Editing a minibinder against ribosomal protein uL30

The target was uL30, a protein of the large ribosomal subunit, from a bilaterian animal.

Target sequence: MYRREIRMNRMARKAGNFYVPAEPKLAFVIRIRGINGVSPKVRKVLQLLRLRQIFNGVFVKLNKASINMLRIAEPYIAWGYPNLKSVRELVYKRGYGKIKKQRIPLTDNSLIEKTLGPCGIICVEDLIHEIYTVGRNFKAANNFLWPFKLSSPRGGMNKKTTHFVEGGDAGNREDQINRLIRRMN

Starting minibinder, 65 residues: DDEFDEIILFALLVLYDNGNEELKEMLKEYISKNPGIVEKVLEMIGGDEELVEVFEEIIEEVEEQ

A model of the two together, with the target as the first chain:
């Protein structure tokens, strides 16, 4: 049994049910503040996340460490737990791949197969599945995806600098991220 | 500033583990230049056993030169 399969089985047993909503494994992270007044520490974290422009979005595998990293940039991002519909719609509408260091639209499954075929990812649906499930090849799939360039949200933002819990837009909004994705995709 | 370097090393590790393979050489360089912060970064990881294993493998690579 592969280490990934053992780990996934252990997590499922710990949760104690067939659907595992209590332990989200995937986040979608959107940069919601621009470049003015960003501390050097936060700027570097945003750059490493590949969130170079406002309304750029990326998938992040969740664990204690990645959550702690997101907290460093928290006033500048909105994030939460994307559902399958959101992942599919993001990849189909705005999915670009990193091919020869260029941003190439994923218009053809051959583009995916050429790069990710050795990992068993040969089509758009395989890519979506691997990202959504945070599978064994999530690292390669996520590296292949270019950061999503989203639009400004329809209906606008509330308060960019206050946390979601306080009525603002920043920070973890759990499954409410899917409503934001729909407004920006 | 040691706090800045600790945060950057931590972020490099997390994002390398998240798929940013391009960060591996920068991560190794940071460890090599900043051996005194490795224990603090291990504390920042907390109890994430998988990430500790990843970090220790990179540290071993740096020590092998």
């Amino acid at each position: 049994m592969y280490r990934r399969e053992i780990r996934m089985n252990r997590m499922a047993r710990k949760a104690g049910n067939f659907y595992v909503p209590a332990e989200p494994k995937l986040a979608f992270v959107i940069r919601i503040r621009g470049i003015n007044g960003v501390s050097p520490k936060v700027r570097k974290v945003l750059q490493l996340l590949r969130l170079r422009q406002i309304f750029n979005g990326v998938f992040v595998k969740l664990n204690k460490a990645s959550i702690n990293m997101l907290r460093i940039a928290e006033p500048y991002i909105a994030w939460g737990y994307p559902n399958l519909k959101s992942v599919r719609e993001l990849v189909y509408k705005r999915g670009y791949g990193k091919i020869k260091k260029q941003r190439i639209p994923l218009t053809d499954n051959s583009l995916i197969e050429k790069t990710l075929g050795p990992c068993g990812i040969i089509c758009v649906e395989d890519l979506i599945h691997e990202i959504y499930t945070v599978g064994r090849n999530f690292k390669a799939a996520n590296n292949f995806l270019w950061p999503f360039k989203l639009s400004s949200p329809r209906g606008g933002m509330n308060k960019k600098t206050t946390h979601f819990v306080e009525g603002g837009d920043a920070g973890n909004r759990e499954d409410q991220i899917n409503r934001l994705i729909r407004r920006m995709n | 500033d040691d706090e800045f370097d600790e945060i950057i090393l931590f972020a490099l590790l997390v994002l390398y583990d998240n798929g940013n393979e391009e960060l591996k050489e920068m991560l190794k360089e940071y460890i090599s230049k900043n051996p005194g912060i490795v224990e603090k970064v291990l504390e920042m990881i907390g109890g994430d056993e998988e990430l500790v294993e990843v970090f220790e493998e990179i540290i071993e690579e740096v020590e092998e030169q």

The site was a mostly helical patch where the target's Leu48, Leu49, Ala65, Met69 and Ile72 lay among lysines and asparagines. The binder laid its first helix across it. All structures and binding effects described here, however believable, were computed and never measured.

Step 1, V14H, underperformed the starting design in silico by a wide margin. The binder's Val14, on the first helix, had packed against the target's Ala65, Ser66 and Met69, whereas the histidine variant had no reliable pose. A larger, polar ring probably fitted this compact patch poorly.

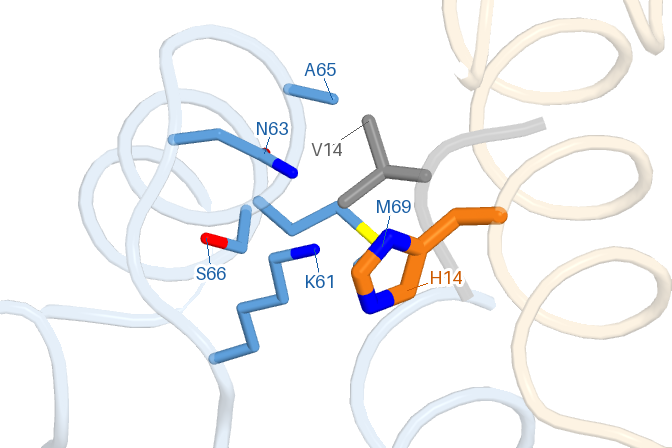
V14H, with the old side chain in gray, the new one in orange, and target residues including Ala65, Ser66 and Met69 in blue. Here and below, any dashes link polar atoms that lie close in one sampled model; the text goes by what most predictions agree on, which may be fewer bonds.

In step 2, I7R also underperformed heavily. Ile7 had rested on the target's Lys41 and Ile72, and with arginine the binder could not be placed confidently. The edit likely sacrificed hydrophobic packing while bringing a positive charge next to a lysine.

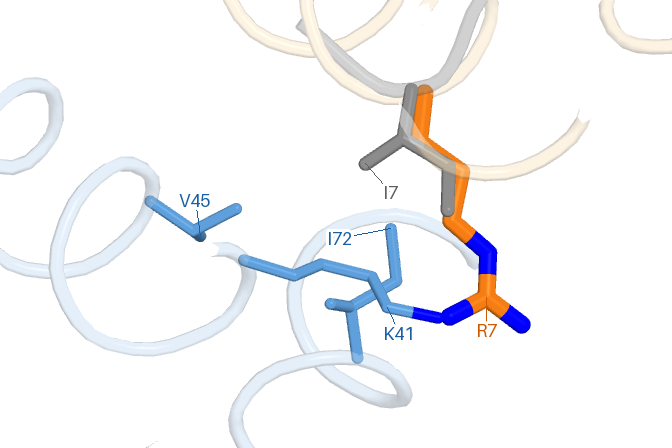
I7R overlaid on the earlier pose, with the target's Lys41, Val45 and Ile72.

G19H, in step 3, underperformed the running best. The binder's Gly19, in the loop after the first helix, had only grazed the target's Lys139 and Asn143. Histidine left the binding pose uncertain, which such faint contacts did little to explain.

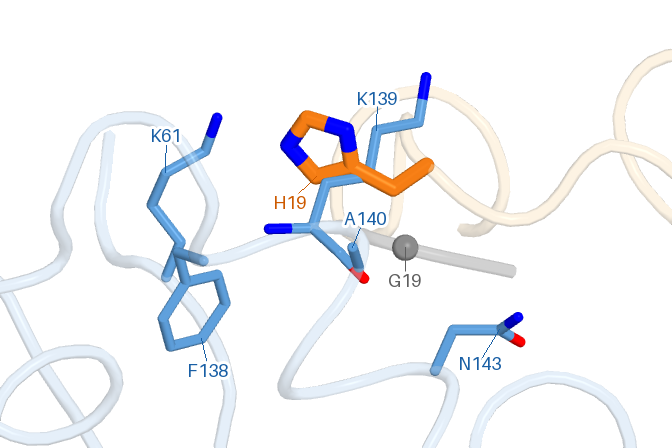
G19H overlaid on the earlier pose, near the target's Phe138, Lys139 and Asn143.

Step 4 tried G19Q, which underperformed severely and likewise gave no trustworthy pose. Two different side chains had now fared badly here, suggesting that the loop needed glycine's backbone freedom or had little room to spare.

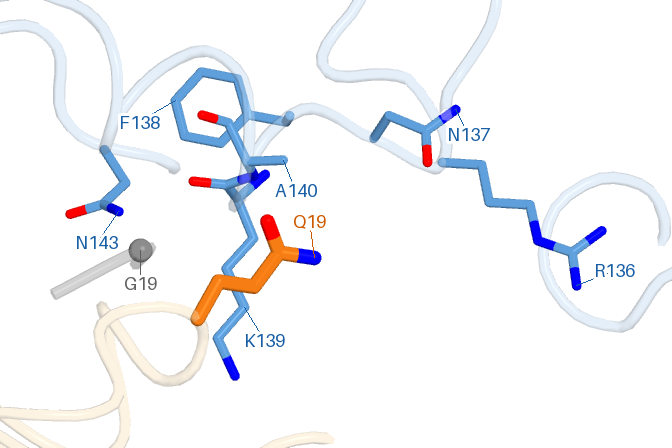
G19Q overlaid on the earlier pose, near the target's Phe138, Lys139 and Asn143.

With F4L in step 5, the design roughly matched the running best. Leucine packed on the target's Pro40 and Lys41 just as Phe4 had, so an aromatic ring seemed unnecessary at this end of the helix. The edit was not kept.

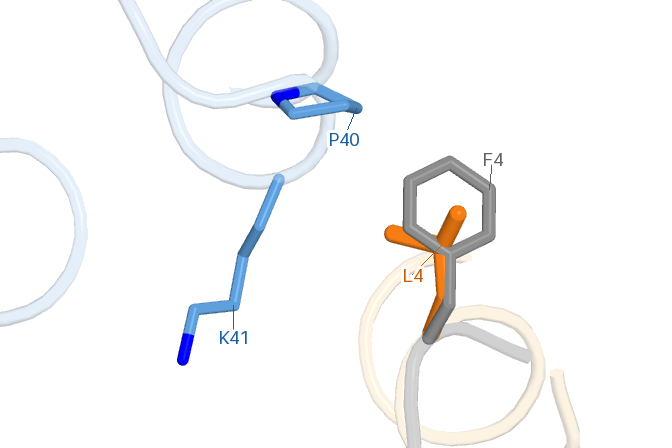
F4L beside the target's Pro40 and Lys41.

Step 6, E53V, made little difference in silico and was also set aside. Neither glutamate nor valine at this position on the binder's fourth helix held a steady contact with the target, consistent with the neutral result.

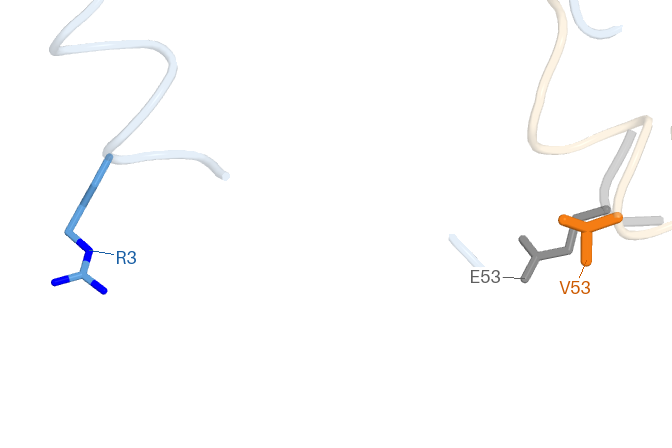
E53V, with the target's Arg3.

N18K underperformed sharply in step 7. The binder's Asn18 had packed on the target's Val60 and Lys61, hydrogen bonded to the Lys61 backbone, and used its own backbone to bond with Asn142. The lysine variant had no dependable pose, perhaps because a long, charged chain could not reproduce the short amide's fit.

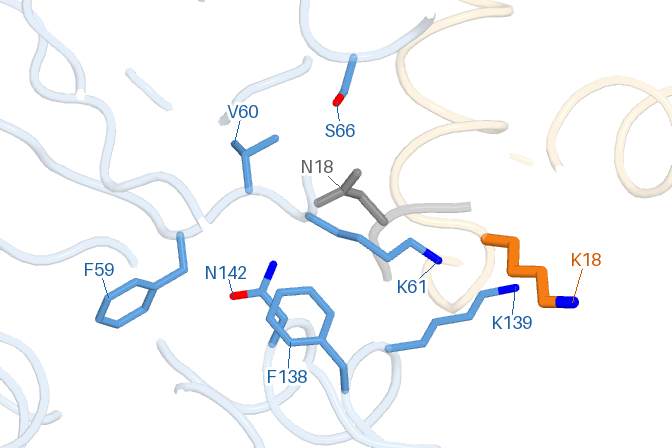
N18K overlaid on the earlier pose, with the target's Phe59, Val60, Lys61 and Asn142.

Step 8 introduced E3W, and the design underperformed by a large margin. Glu3, near the start of the first helix, had formed a salt bridge with the target's Lys41, while tryptophan yielded no convincing pose. Its bulk may have been the trouble, though this step alone could not separate that from the lost charge.

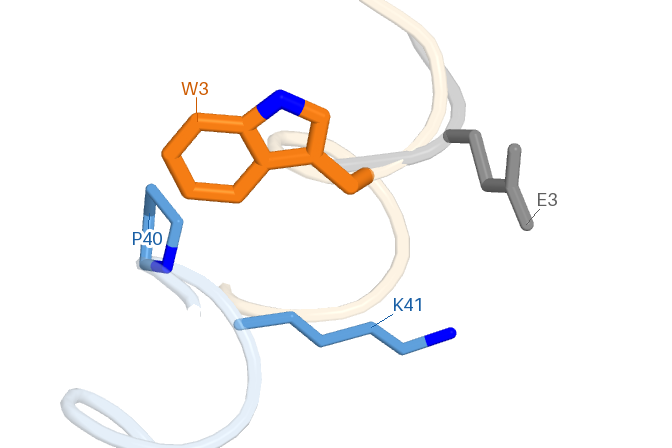
E3W beside the target's Pro40 and Lys41.

In step 9, N18V greatly underperformed the running best. Again the model could not settle on a pose. Valine is close to asparagine in size, but its side chain cannot hydrogen bond to the target's Lys61 backbone, which pointed to the amide as the useful feature.

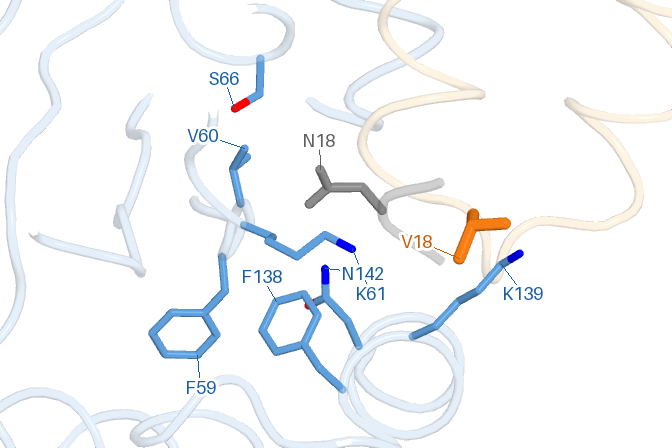
N18V overlaid on the earlier pose, with the target's Val60, Lys61 and Asn142.

D48E, in step 10, far outperformed the starting design in silico and became the running best. The binder's Asp48, in a loop, had hydrogen bonded to the target's Asn63. Glutamate instead packed on Asn63 and Lys64 and bonded to the Lys64 backbone, its extra methylene presumably supplying the reach. Meanwhile the binder's Asn18 stopped packing on Lys61 but gained a hydrogen bond to the target's Phe59 backbone.

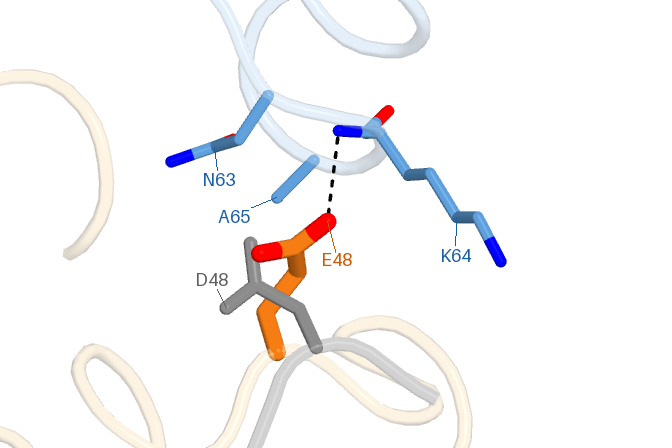
D48E with the target's Asn63, Lys64 and Ala65.

Step 11 added N18I, which underperformed the new running best badly. Asn18 had by then been bonding to the backbones of both Phe59 and Lys61 on the target, and isoleucine left no credible pose. Like valine, it offered a branched hydrocarbon where the target's strand apparently wanted a polar partner.

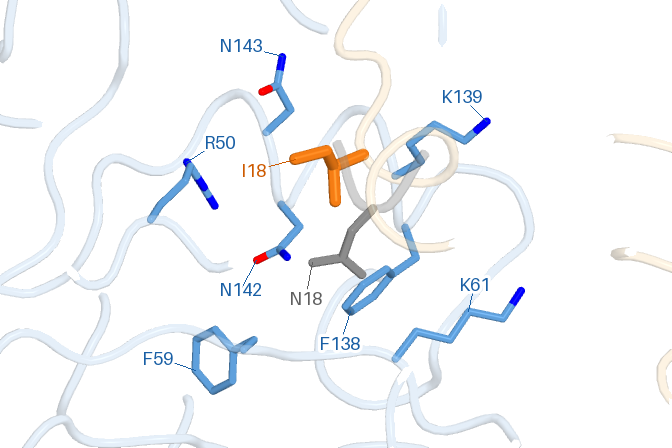
N18I among the target's Phe59, Lys61, Lys139 and Asn142.

At step 12, E22Q underperformed. Glu22, on the binder's second helix, had made a salt bridge with the target's Lys98, which glutamine merely brushed. The two side chains have nearly the same shape, so charge was the likely difference. The binder's Asn18 also lost its Phe59 bond and resumed packing on Lys61.

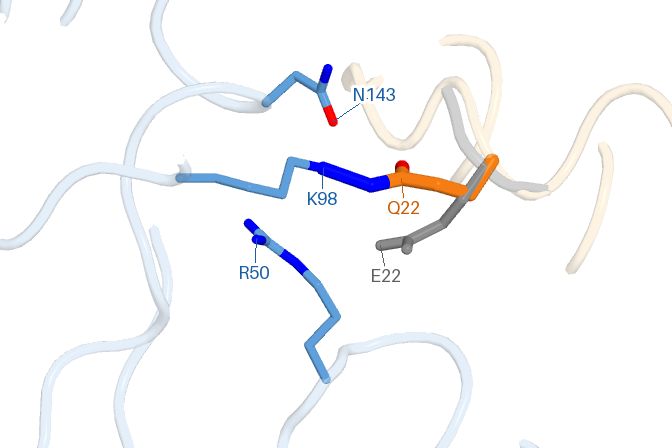
E22Q with the target's Arg50, Lys98 and Asn143.

V14S in step 13 underperformed by a long way. Valine's packing on the target's Ala65, Ser66 and Met69 gave way to an unresolved pose. Since both small serine and larger histidine had fared poorly, the position seemed to need a nonpolar side chain of about valine's size.

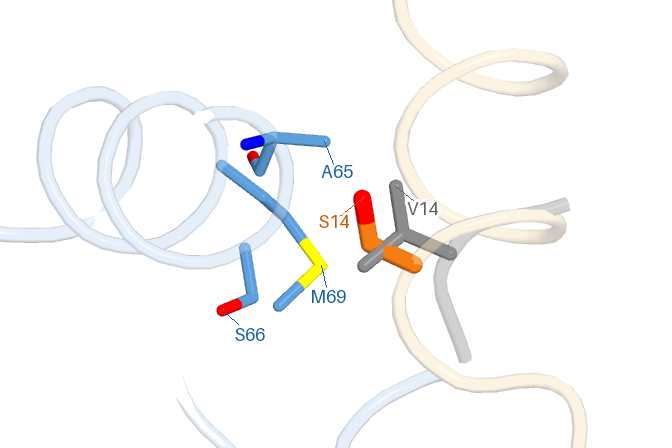
V14S overlaid on the earlier pose, with the target's Ala65, Ser66 and Met69.

Step 14, E48M, substantially underperformed in silico. The binder's Glu48 had packed on the target's Asn63 and Lys64 and bonded to the latter's backbone, but methionine produced no firm pose. It has similar reach without the carboxylate, so length alone probably did not account for glutamate's advantage.

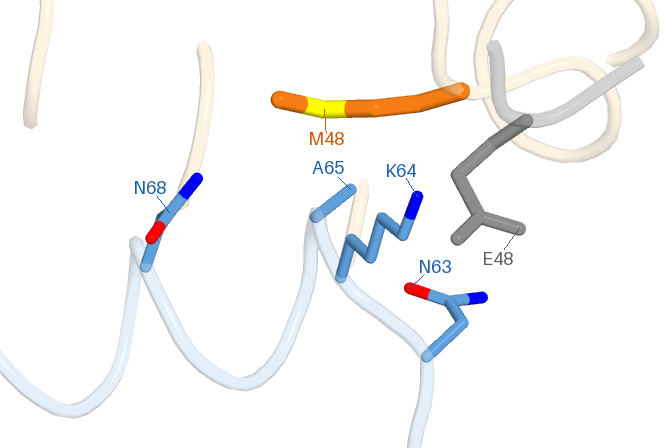
E48M overlaid on the earlier pose, with the target's Asn63, Lys64, Ala65 and Asn68.

In step 15, E3S outperformed the running best and was kept. Glu3 no longer had a steady target contact in that design, and serine made none either. Elsewhere, the backbone of the binder's Asp17 gained a hydrogen bond to the target's Lys61. The local contacts did not explain the improvement, but it suggested that tryptophan's bulk had mattered more than the lost charge.

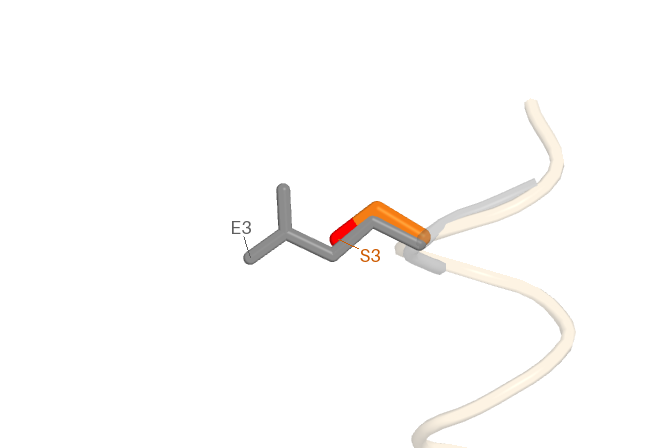
E3S, with no target residue near enough to be drawn.

The best design overall carried E3S/D48E. It far outperformed the start in silico, and its interface was predicted with confidence.

Final sequence: DDSFDEIILFALLVLYDNGNEELKEMLKEYISKNPGIVEKVLEMIGGEEELVEVFEEIIEEVEEQ

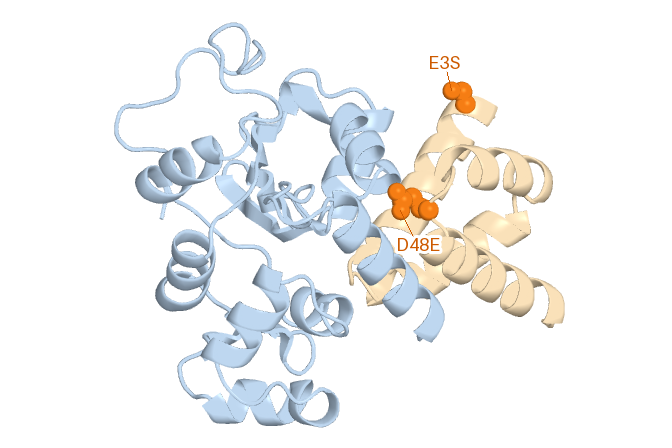
The final complex, with the target in pale blue, the binder in pale orange, and the E3S/D48E side chains as orange spheres.

For this target, the predictions favored a hydrophobic helix face: the binder's Ile7 against the target's Lys41 and Ile72, Val14 against Ala65, Ser66 and Met69, and phenylalanine or leucine at position 4. The binder's Ile8, Phe10, Ala11, Leu12 and Leu15 completed that face but were never varied.

Around it, they favored precise polar partners: the binder's Asn18 for the target's Phe59 and Lys61 backbones, Glu48 for the Lys64 backbone, and a negative charge at position 22 for Lys98. The binder's Asp17, also untested, formed salt bridges with the target's Lys61 and Lys139. Glycine was preferred at binder position 19, and serine at 3. The modelled results argued against polar or charged residues at binder positions 7 and 14, replacing Asn18 or Gly19, methionine at 48, and a bulky ring at 3.